A nanobody against a Flavobacteriaceae thioredoxin

The target was a thiol-disulfide isomerase/thioredoxin from Flavobacteriaceae. Its site was a patch of loops and helix combining exposed tryptophans with charged side chains.

Target sequence: MMRYSFLIGIVFLMISCKKRVETQFSELALKETLVSIKGDTLQFNQVLKKYQGKKTLIDVWATWCGDCIKGMPKIVDLQKKYPNVNYLFISIDESLEDLQKGVKKYEVKGEHYLLPSKWEGDFSKFLDLSWIPRYLAIDEQGKILVFNEVDANAKEIQNALK

Starting nanobody, numbered sequentially along the chain: QVKLEESGGGLVQAGGSLRLSCAASGRIFDSSSVGWFRQTPGKERELVAAIYMGSGYTHYADSVKGRFTISRDNAKSTVYLQMNSLKPEDTAVYYCAALDQMERTKYWGPGTQVTVSS

All structures and binding effects here are model predictions, and experiments might show otherwise. At the start, the nanobody's CDR2 lay against target W64, C65 and I132, while CDR1 and CDR3 met target D67 and W131. Each mutant was compared with the current lead, initially this starting design.

The first mutant, S55G with Q101E, was predicted to bind far more weakly and could not be placed reliably. In CDR2, S55 had rested on target W64 and hydrogen-bonded to its backbone, which a glycine has no side chain to do. In CDR3, Q101 had lain against target D67, where a second carboxylate might be repelled.

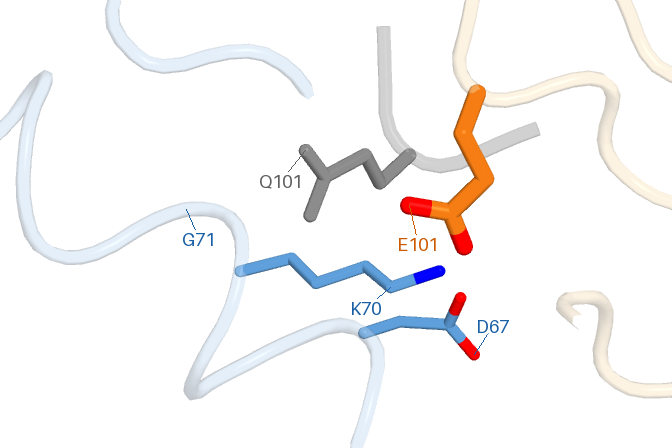
Q101E is overlaid on the earlier pose near target D67, K70 and G71, with the old side chain gray, the new one orange and target residues blue. Here and below, any dashes link polar atoms that lie close in one sampled model; the text goes by what most predictions agree on, which may be fewer bonds.

M53L with L99Y was strongly disfavored by the calculation, leaving the binding position uncertain. M53 in CDR2 had covered target G66, D67 and K70, and L99 in CDR3 had met target D67 and W131. Branched leucine or bulky tyrosine may have fitted poorly, but their effects could not be separated.

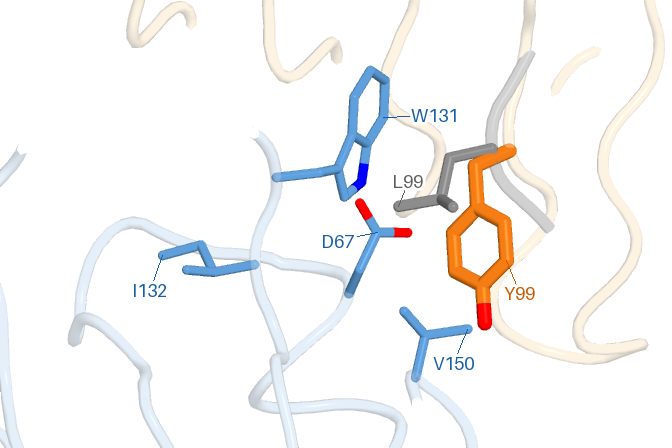
L99Y is overlaid on the earlier pose beside target D67, W131, I132 and V150.

Combining G35L and R104K gave a much poorer predicted binder, with no dependable docking arrangement. G35 in CDR1 had only grazed target W131 and may have left little room for leucine. R104 in CDR3 had formed a salt bridge with target E149, for which lysine retained the necessary charge.

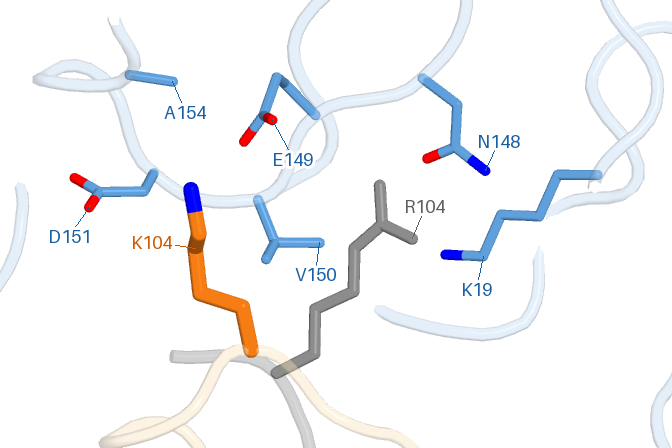
R104K is shown with target K19, N148, E149, V150 and D151.

With Y52R and M102F, the nanobody was predicted to bind much more weakly, and its orientation was unresolved. Y52 in CDR2 had nestled against target W64, C65 and I132 and hydrogen-bonded to the I132 backbone. Arginine probably suited that nonpolar surface poorly. M102 in CDR3 had merely brushed target K74.

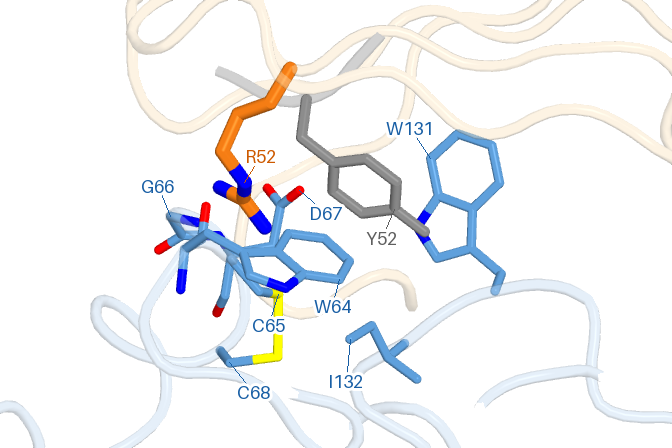
Y52R is overlaid on the earlier pose among target W64, C65, W131 and I132.

The S55T and L99I mutant was a poorer predicted binder. Threonine preserved the serine's hydrogen bond and packing at target W64. Isoleucine still met target W131 but no longer D67, and the nanobody shifted on the site. Both mutations introduced branching near the backbone, which may have altered the fit.

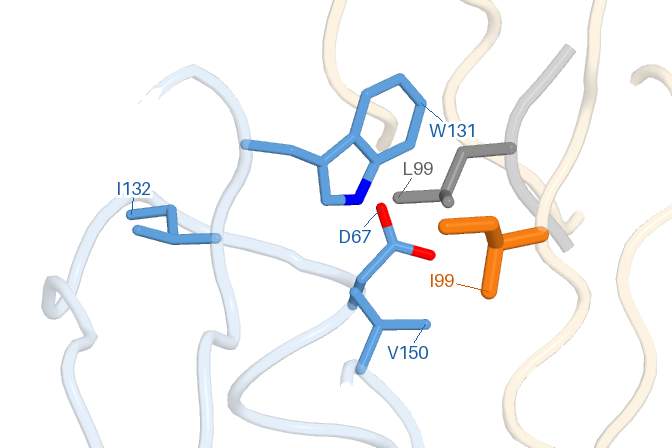
L99I is shown with target D67, W131, I132 and V150.

L99R with M102G was predicted to bind more tightly and became the current lead. Arginine kept the contact with target W131, exchanged D67 for V150, and hydrogen-bonded to the target backbone at P133. Its long stem and polar tip plausibly suited this mixed surface, although the glycine, just skirting target K70, may also have helped by loosening CDR3. In CDR1, S31 traded its hydrogen bond to target K70 for packing there and a backbone bond with D67, while S33 lost its contacts with D67 and W131.

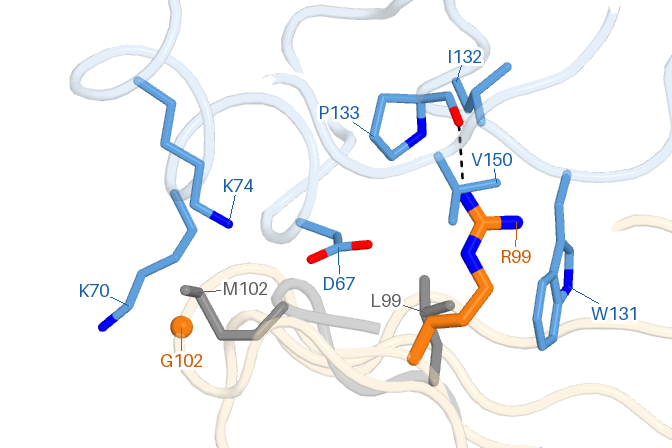
L99R and M102G are shown with target D67, K70, W131, P133 and V150.

The calculation strongly disfavored Y52F with G102R and found no trustworthy placement. Phenylalanine kept the ring but lacked the hydroxyl that could bond to the target backbone at I132. Arginine at 102 would also have brought positive charge near target K70. Either change could have been responsible.

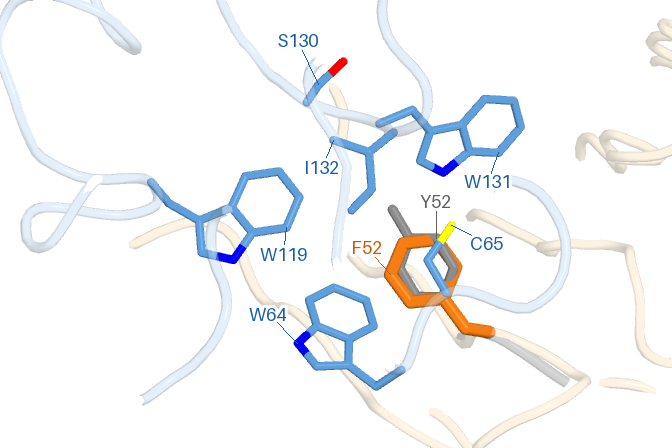
Y52F is overlaid on the earlier pose near target W64, C65 and I132.

D100Y and G102Q together made a far poorer predicted binder. Removing the CDR3 aspartate relieved a close approach to the like-charged target D67, but tyrosine found no lasting partner, and glutamine only grazed target K70 and K74. Binder S31 lost its hold on target D67 and K70 as S32 took up D67. Removing an apparent repulsion was therefore not enough.

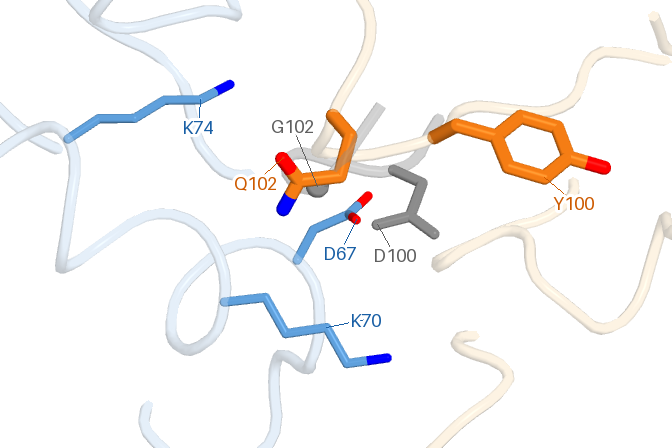
G102Q and D100Y are shown with target D67, K70 and K74.

The mutant carrying Y57D and R99Y was predicted to bind far more weakly and had no well-defined position. Y57 in CDR2 had lain on target W64 and hydrogen-bonded to W119, roles a short acid seemed unlikely to fill. Tyrosine at 99 also gave up the arginine that had spanned target W131, V150 and P133.

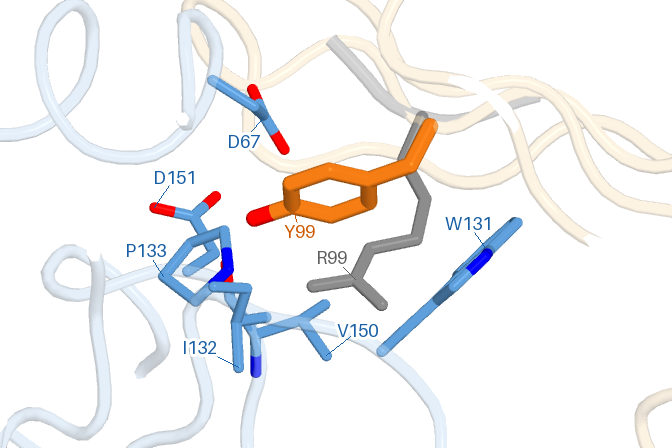
R99Y is overlaid on the earlier pose beside target W131, P133 and V150.

S55F with Q101N was heavily disfavored by the calculation. Phenylalanine still met target W64 but lost the backbone hydrogen bond. In the current lead, Q101 had lain along target D67, K70, G71 and P133, with hydrogen bonds to D67, K74 and the V150 backbone. Asparagine retained only packing on K70, suggesting that its amide fell short.

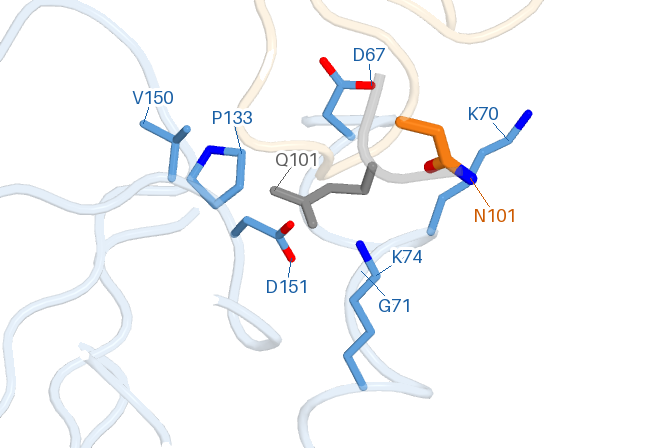
Q101N is shown with target D67, K70, G71, K74, P133 and V150.

For G35P with R104M, the result was a much poorer predicted binder that could not be docked with certainty. G35 had only a marginal contact with target W131, as R104 by then did with target D151 and A154, so contacts explained little. Proline may have distorted the nanobody strand, while methionine removed a positive charge near an acid.

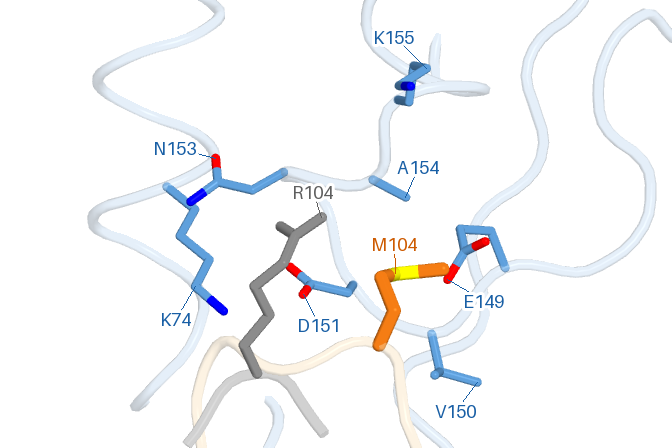
R104M is overlaid on the earlier pose near target E149, D151 and A154.

Pairing Y52T with Y57M yielded a mutant predicted to bind much more weakly, without a credible docking geometry. Both CDR2 rings had rested on target W64, and the two residues had hydrogen-bonded to target I132 and W119, respectively. Short threonine and flexible methionine probably could not reproduce this combination of flat surface and distant hydroxyl.

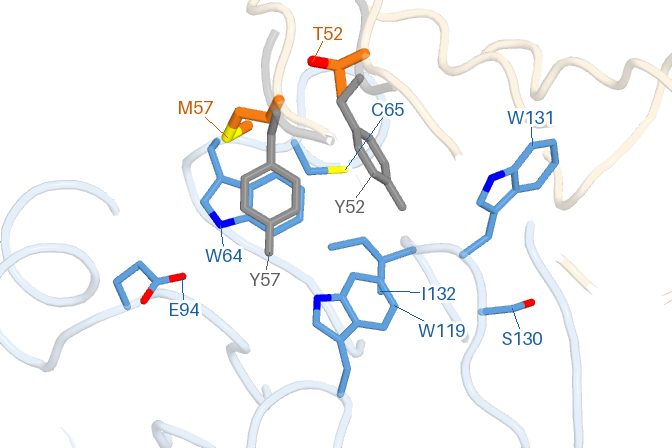
Y52T and Y57M are overlaid on the earlier pose among target W64, C65, W119 and I132.

R104K with K106F was favored by the calculation, and both mutations were carried forward. K106 in CDR3 had lacked a steady partner, whereas phenylalanine settled against target W131 and V150. K104 stayed peripheral, near target D151, so the added nonpolar packing was the likelier explanation, though it was not tested alone. Binder S33 regained target D67 and W131, while S31 and framework F37 lost contacts.

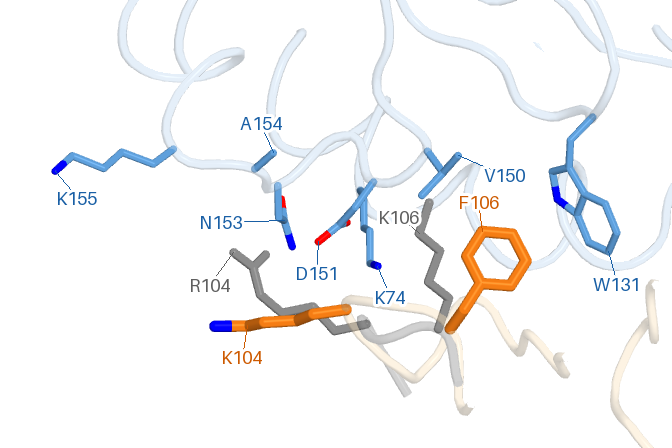
R104K and K106F are shown with target W131, V150 and D151.

The F29S and E103R mutant was a better predicted binder and took over as the current lead. Position 29 in CDR1 had no steady target contact before or after. In CDR3, an acid grazing target K74 became a base grazing target D151. Binder S31 recovered target D67 and K70, and F37 recovered W131, while S33 lost its bond to D67 and Y52 its packing on W131. The mutated residues' own contacts did not explain the gain, which may have been indirect.

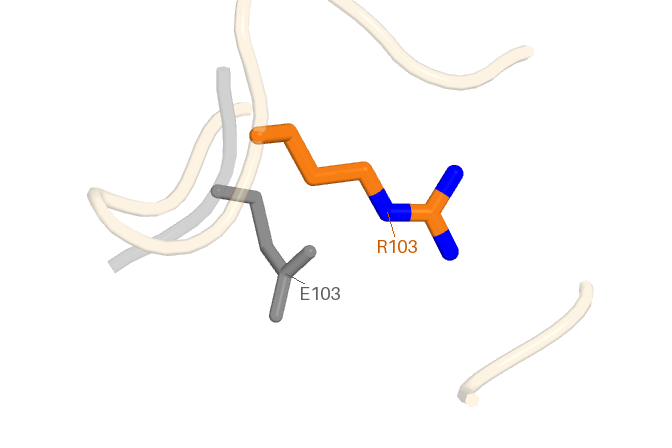
E103R is shown with no target residue close enough to be drawn.

S31T with V34M, both in CDR1, was predicted to bind far more weakly. Threonine kept the backbone bond with target D67 and the packing on K70, and added G66. Methionine, like valine, hardly reached target W131. The more telling change may have been in binder R99, which moved away from the like-charged target K74 but lost its packing on W131 and its bond to the V150 backbone.

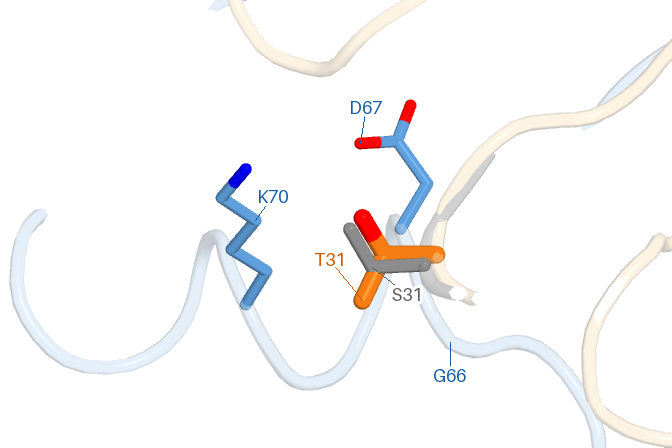
S31T is shown with target G66, D67 and K70.

S31T combined with Q101F was strongly disfavored by the calculation. Here threonine only skimmed target D67 and K70. Phenylalanine covered target D67, K70, G71 and K74 but made none of the glutamine's hydrogen bonds, and R99 lost its bond to target V150. Binder K104 gained contacts with target N148, E149 and V150, including a salt bridge, evidently without compensating.

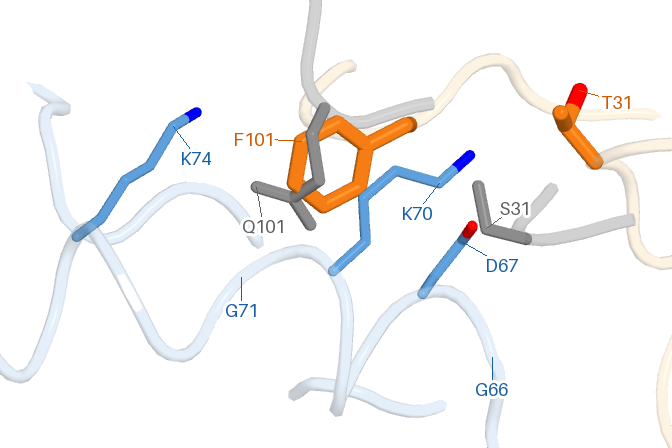
Q101F and S31T are shown with target G66, D67, K70, G71 and K74.

The best design overall carried F29S, L99R, M102G, E103R, R104K and K106F. It was a far better predicted binder than the starting nanobody, with a confidently modelled interface.

Final sequence: QVKLEESGGGLVQAGGSLRLSCAASGRISDSSSVGWFRQTPGKERELVAAIYMGSGYTHYADSVKGRFTISRDNAKSTVYLQMNSLKPEDTAVYYCAARDQGRKTFYWGPGTQVTVSS

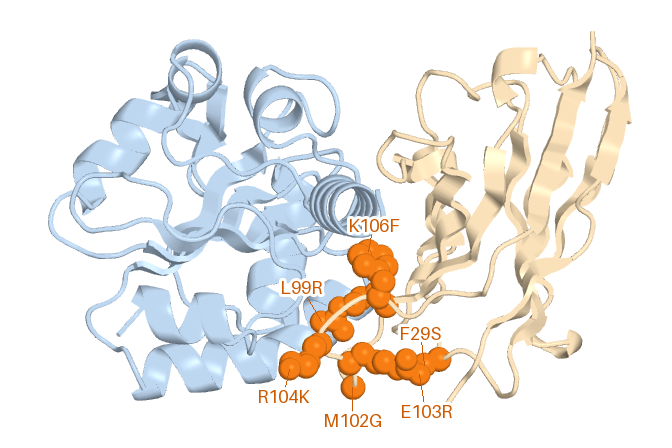
The final complex is shown with the target pale blue, the nanobody pale orange and side chains that differ from the start as orange spheres.

Because every mutant carried paired mutations, preferences at single positions remained inferences. Around target W64, C65, W119 and I132, the predictions favored keeping tyrosines at binder positions 52 and 57 and a small hydroxyl side chain at 55, which combined packing with hydrogen bonds. At target W131 and V150, they favored a long, polar-tipped arginine at 99 and an aromatic ring at 106, supported on W131 by binder F37 and L47. Along the target helix bearing D67, K70 and K74, they favored serine at 31 and the reach and hydrogen bonding of glutamine at 101. Framework K65 supplied a salt bridge to target E120.

The changes to avoid, by the same predictions, were replacing the CDR2 tyrosines, putting tyrosine at 99, making 101 shorter, acidic or aromatic, enlarging 31, and substituting the glycines at 35 and 102.